# A nanobody interface with the toxin RelE

The target was the addiction module toxin RelE from Fusobacterium, possibly a single domain of it.

Target sequence: MQEKTKIEIQYSTQVDKFFSKHPEIKKMFIENLKSLYASKEENRKKIDIKILKGISPKQYRMRIGDCRVIFNITRKKTKVYSIFVKKAGFRGDVYK

Starting nanobody, numbered sequentially along the chain: EVQLVESGGGLVQAGGSLRLSCVASGIDVSIFRLAWYRQPPGNERDWVATILDDITKYADSVKGRFTVSRDNAKNTLYLQMNSLEPEDTATYYCWDYTNRIWGQGTLVTVSS

All structures and outcomes described here were computed, and none was measured in a binding experiment.

## The contacts around target Lys58 and Glu41

The first candidate carried tyrosine in place of Asp28, a CDR1 residue that formed a salt bridge with the target's Lys58 and both hydrogen-bonded to and packed against its Tyr60. Predicted binding was greatly reduced relative to the starting baseline. No reliable complex emerged, probably because a large neutral ring could not replace the compact, charged carboxylate.

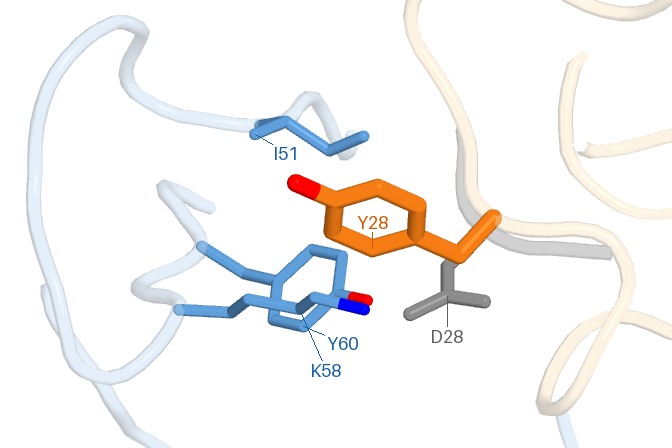
Tyrosine in place of Asp28 near Ile51, Lys58 and Tyr60, with the old side chain gray, the new one orange and target residues blue. These views use one predicted model apiece and draw its polar contacts as dashes; a bond that most other predictions lack is treated as absent in the text.

Next came lysine in place of CDR1's Arg33, which hydrogen-bonded to the backbone of target Ala38 and lay against target Glu41 in a salt bridge. This candidate was predicted to bind much more weakly, and its placement was uncertain. Lysine kept the charge, so arginine's reach and branched hydrogen-bond donors likely mattered.

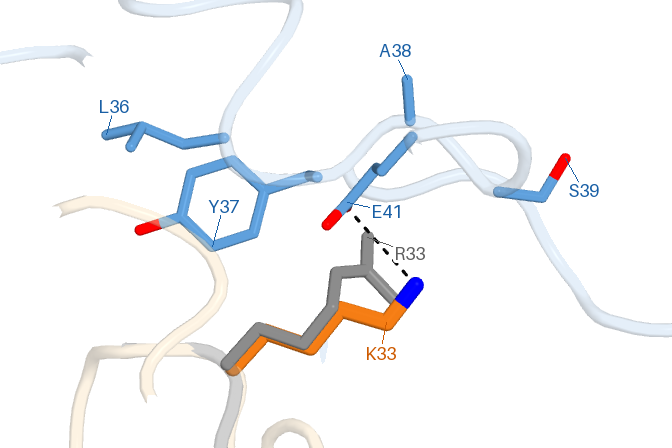
Lysine in place of Arg33, near target Tyr37, Ala38 and Glu41.

Isoleucine in place of Lys57 altered a CDR2 residue that only grazed target Glu41. The substitution was predicted to weaken binding sharply, leaving no well-defined complex. So faint a contact did not explain the size of the effect.

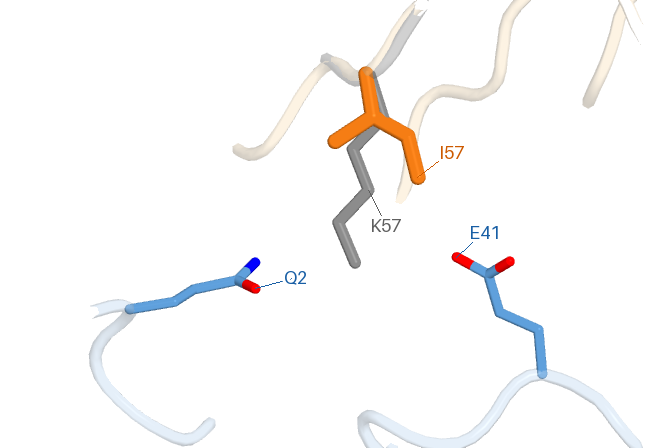
Isoleucine in place of Lys57, overlaid on the baseline pose near target Gln2 and Glu41.

Phenylalanine in place of Arg33 again changed the partner of target Ala38 and Glu41. Predicted binding was severely reduced, with no dependable docking. The ring offered no hydrogen-bond donors, consistent with a need for arginine's polar tip.

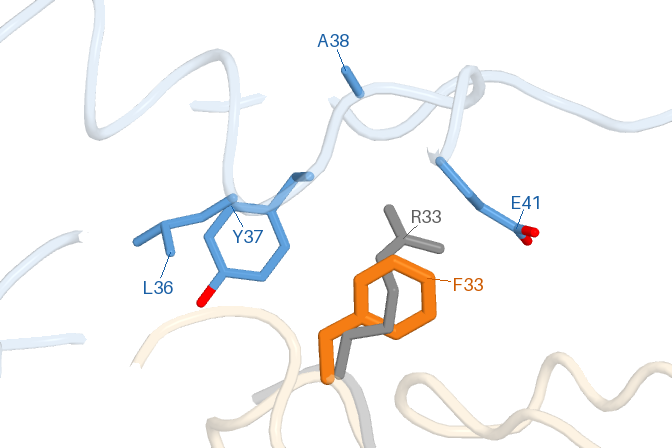
Phenylalanine in place of Arg33, overlaid on the baseline pose near target Ala38 and Glu41.

With histidine in place of Lys57, at the fringe of target Glu41, the nanobody was predicted to bind more weakly. His57 made no lasting contact, and the binder's Arg33 lost its salt bridge to Glu41. Both replacements for Lys57 removed a flexible positive side chain, which may have suited this acidic neighbor.

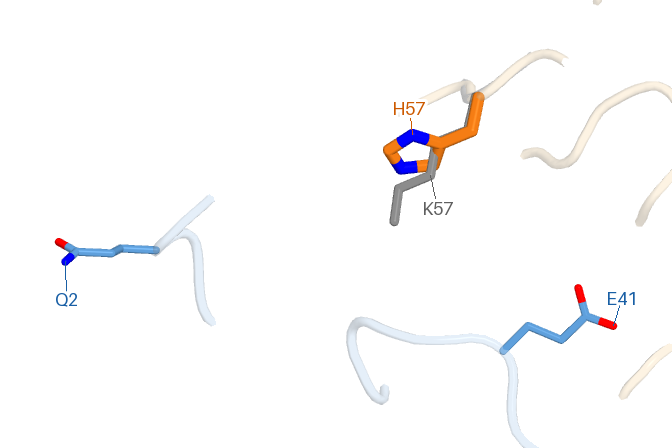
Histidine in place of Lys57, near target Gln2 and Glu41.

## The target strands bearing Arg75 and Tyr60

In CDR2, Asp53 formed a salt bridge with target Arg75 and a hydrogen bond to the backbone of target Lys79. Tyrosine in place of Asp53 was predicted to weaken binding greatly. The nanobody found no convincing position, perhaps because the ring crowded the site.

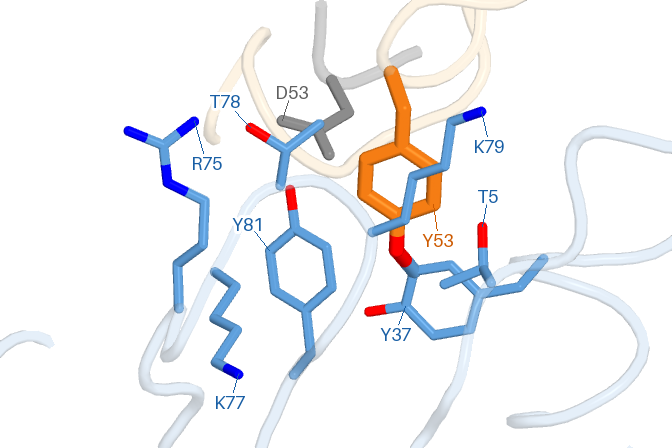
Tyrosine in place of Asp53, near target Arg75, Thr78, Lys79 and Tyr81.

Histidine in place of Asp53 put a smaller ring at the same contact with target Arg75 and Lys79. Predicted binding was again far below the baseline, and the arrangement was unresolved. Even this ring may have been too bulky.

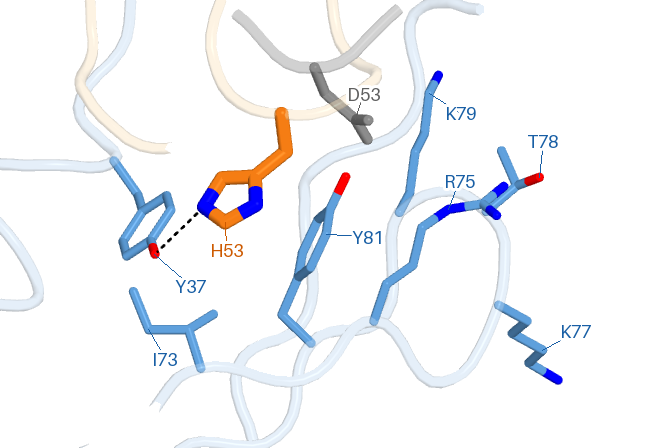
Histidine in place of Asp53, near target Arg75, Lys79 and Tyr81.

Lysine in place of Ile31 changed a CDR1 residue that rested on the target's Tyr60, Ile73 and Tyr81 and hydrogen-bonded through its backbone to target Tyr37. The candidate was predicted to bind far more weakly and yielded no trustworthy complex. Burying a charge in this hydrophobic patch was probably costly.

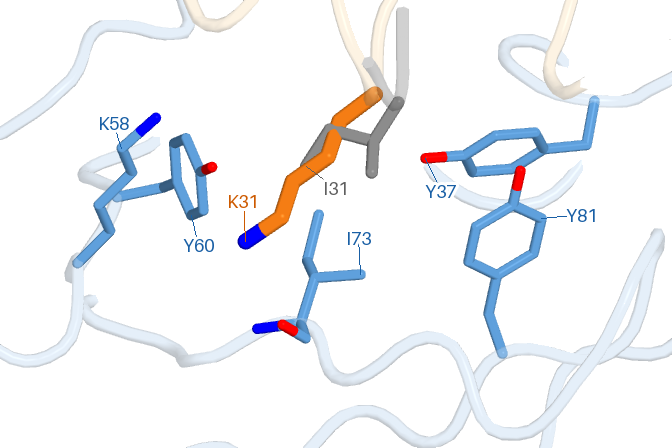
Lysine in place of Ile31, overlaid on the baseline pose near target Tyr60, Ile73 and Tyr81.

Phenylalanine in place of Asp28 revisited the partner of target Lys58 and Tyr60. Predicted binding was heavily reduced, without a settled orientation. Like tyrosine, phenylalanine added bulk and removed the charge, so either change could have been responsible.

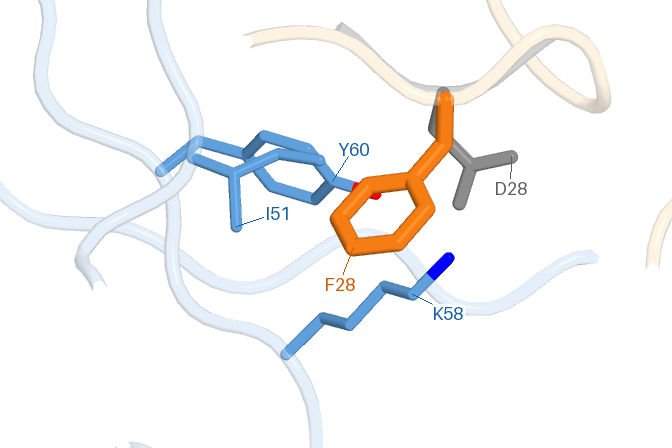
Phenylalanine in place of Asp28, overlaid on the baseline pose near target Lys58 and Tyr60.

## CDR3 and the target loop from Glu41 to Lys46

Arg100 hydrogen-bonded to the backbone of target Arg44 and lay along target Lys45 and Lys46. With tyrosine in place of Arg100, predicted binding was reduced. Tyr100 kept the packing but hydrogen-bonded to the Lys46 backbone instead, while the binder's Arg33 lost its salt bridge to target Glu41. Arginine may have held this loop in a more favorable position.

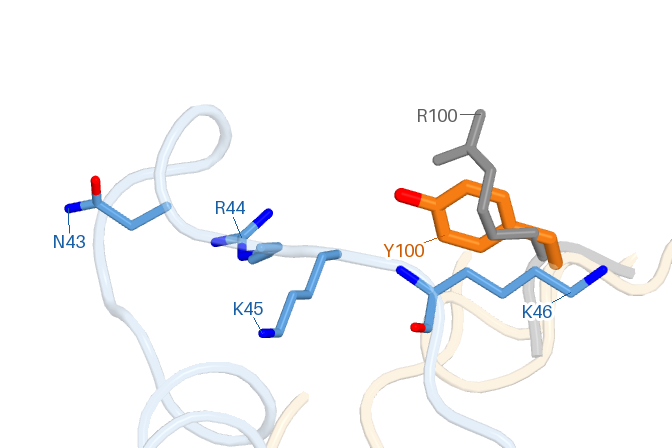
Tyrosine in place of Arg100, near target Arg44, Lys45 and Lys46.

Tryptophan in place of Tyr97 enlarged a residue that merely brushed target Glu41. This was predicted to weaken binding drastically, and no credible complex formed. The light contact gave little explanation, although the larger ring might have disturbed CDR3.

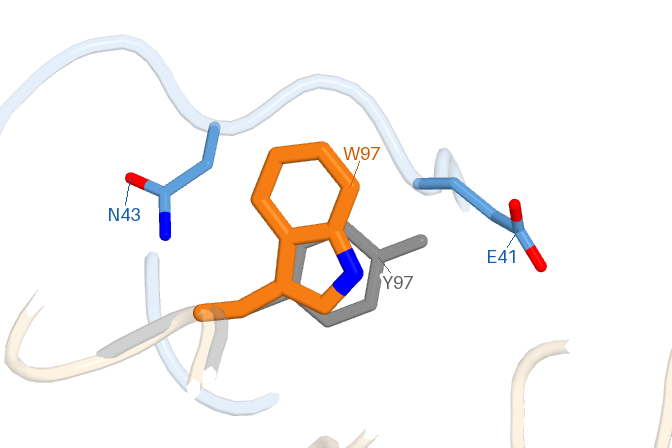
Tryptophan in place of Tyr97, near target Glu41 and Asn43.

## CDR1 and CDR2 around target Arg75

Glutamate in place of Ser30 changed a CDR1 position with no persistent target contact. Predicted binding was improved, and this candidate became the baseline. Glu30 only just reached target Arg75, while the binder's Asp28 and Ile31 stopped packing on target Tyr60. Attraction to the positive arginine plausibly outweighed those losses.

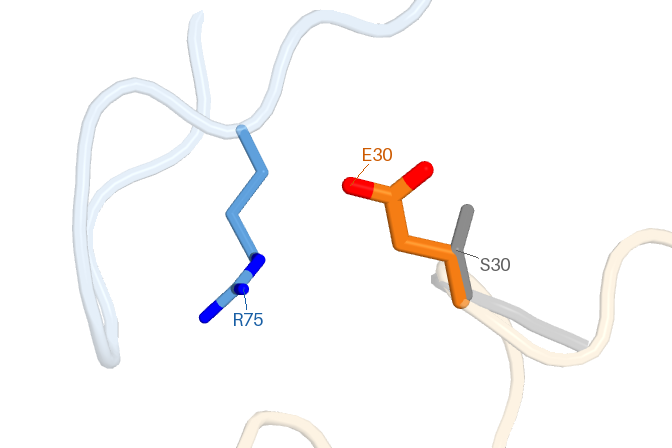
Glutamate in place of Ser30, near target Arg75.

Tyrosine in place of Asp53 was then tried alongside Glu30. In this baseline, Asp53 paired with target Arg75, packed against target Thr78 and Tyr81, and hydrogen-bonded to that tyrosine. The candidate was predicted to bind much more weakly. Its docking was again uncertain, suggesting that the added acid could not compensate for a ring here.

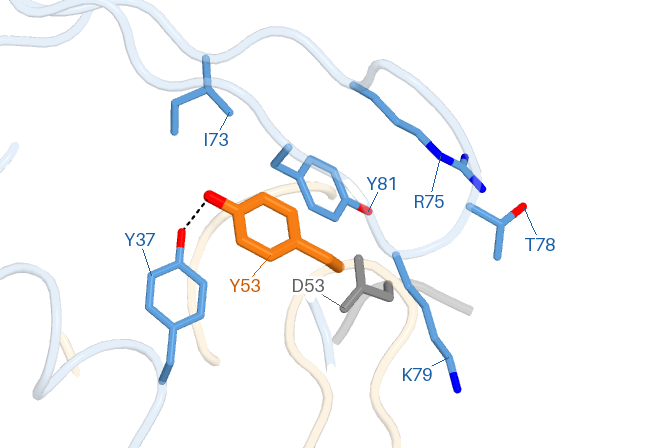
Tyrosine in place of Asp53, near target Arg75, Thr78 and Tyr81.

Glycine in place of Asp53 removed the side chain that engaged target Arg75, Thr78 and Tyr81. The substitution was predicted to strengthen binding and joined Glu30 in the baseline. Gly53 only skimmed Arg75 and Tyr81, and the binder's Asp28 shifted its packing from target Lys58 back to Tyr60. With the binder's Glu30 and Asp54 both pairing with Arg75, a third acid was probably dispensable. Together with the ring substitutions, this suggested a site that favored space or backbone flexibility.

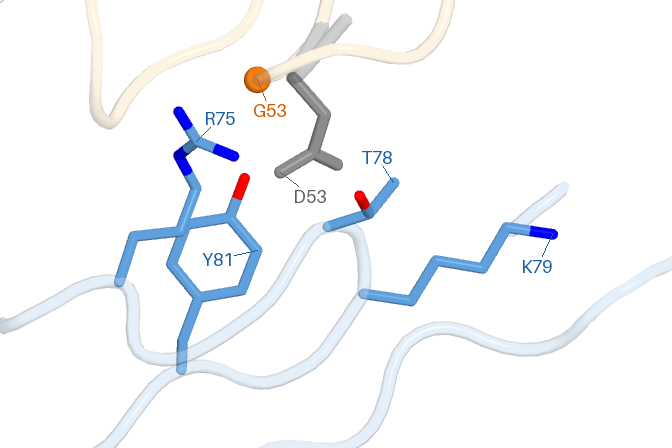
Glycine in place of Asp53, near target Arg75, Thr78, Lys79 and Tyr81.

## The hydrophobic center and the periphery

Leucine in place of Phe32 altered the CDR1 side chain nestled among the target's Leu36, Ile49, Tyr60 and Ile73. Predicted binding was greatly reduced. Leu32 made only glancing contact with target Leu36 and Tyr37, apparently too small to fill the space as the ring had.

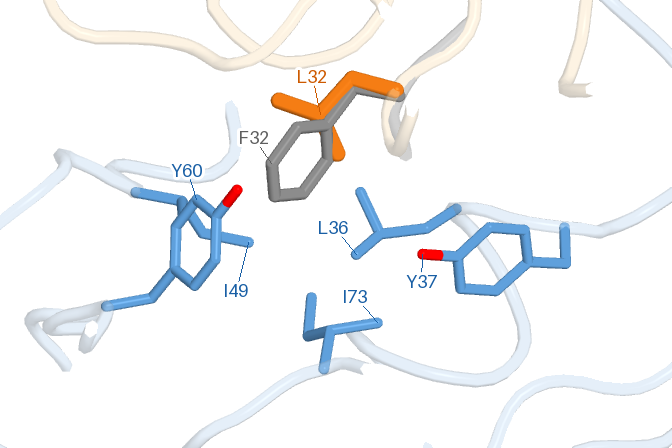
Leucine in place of Phe32, near target Leu36, Ile49, Tyr60 and Ile73.

Isoleucine in place of Thr56, a CDR2 residue without a stable target contact, left predicted binding essentially unchanged. Ile56 also stayed clear of the target, which likely explained the indifference, and the baseline was retained.

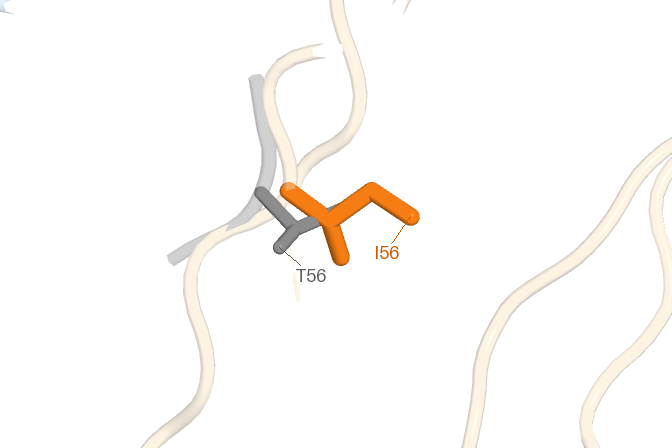
Isoleucine in place of Thr56, with no target residue close enough to draw.

Methionine in place of Leu34 changed a CDR1 residue that likewise had no consistent target partner. The candidate was predicted to bind about as tightly as the baseline and was not adopted. Met34 gained no contact, so this conservative exchange presumably left the interface alone.

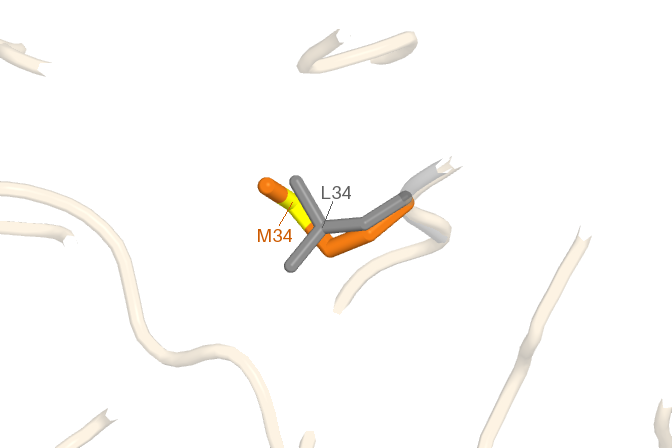
Methionine in place of Leu34, with no target residue close enough to draw.

## The interface as a whole

The best design carried glutamate in place of Ser30 and glycine in place of Asp53. It was predicted to bind much more tightly than the starting nanobody, with moderate confidence in the modelled interface.

Final sequence: EVQLVESGGGLVQAGGSLRLSCVASGIDVEIFRLAWYRQPPGNERDWVATILGDITKYADSVKGRFTVSRDNAKNTLYLQMNSLEPEDTATYYCWDYTNRIWGQGTLVTVSS

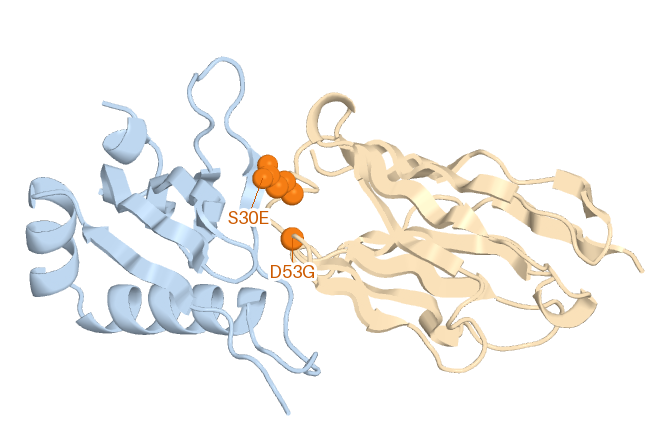
The final complex, with the target pale blue, the binder pale orange and the substituted positions as orange spheres.

The predictions favored a hydrophobic center, with the binder's aromatic Phe32 against target Leu36, Ile49, Tyr60 and Ile73, and its nonpolar Ile31 against Ile73. Around it they favored acids facing the target's positive residues: Asp28 for Lys58, and Glu30 and Asp54 for Arg75, with glycine at position 53.

The binder's Arg33, Lys57 and Arg100 were each preferred over the alternatives tried, and all finally hydrogen-bonded to the target backbone. Arg33 no longer formed a salt bridge with target Glu41, which instead accepted a hydrogen bond from the binder's Tyr97. The binder's Gly26 and Thr98, never varied, paired backbone to backbone with target Ile51 and Ile47.

On the binder, the predictions disfavored rings at positions 28 and 53, a positive charge at 31, a smaller side chain at 32 and a larger ring at 97, while the substitutions at 34 and 56 offered no gain.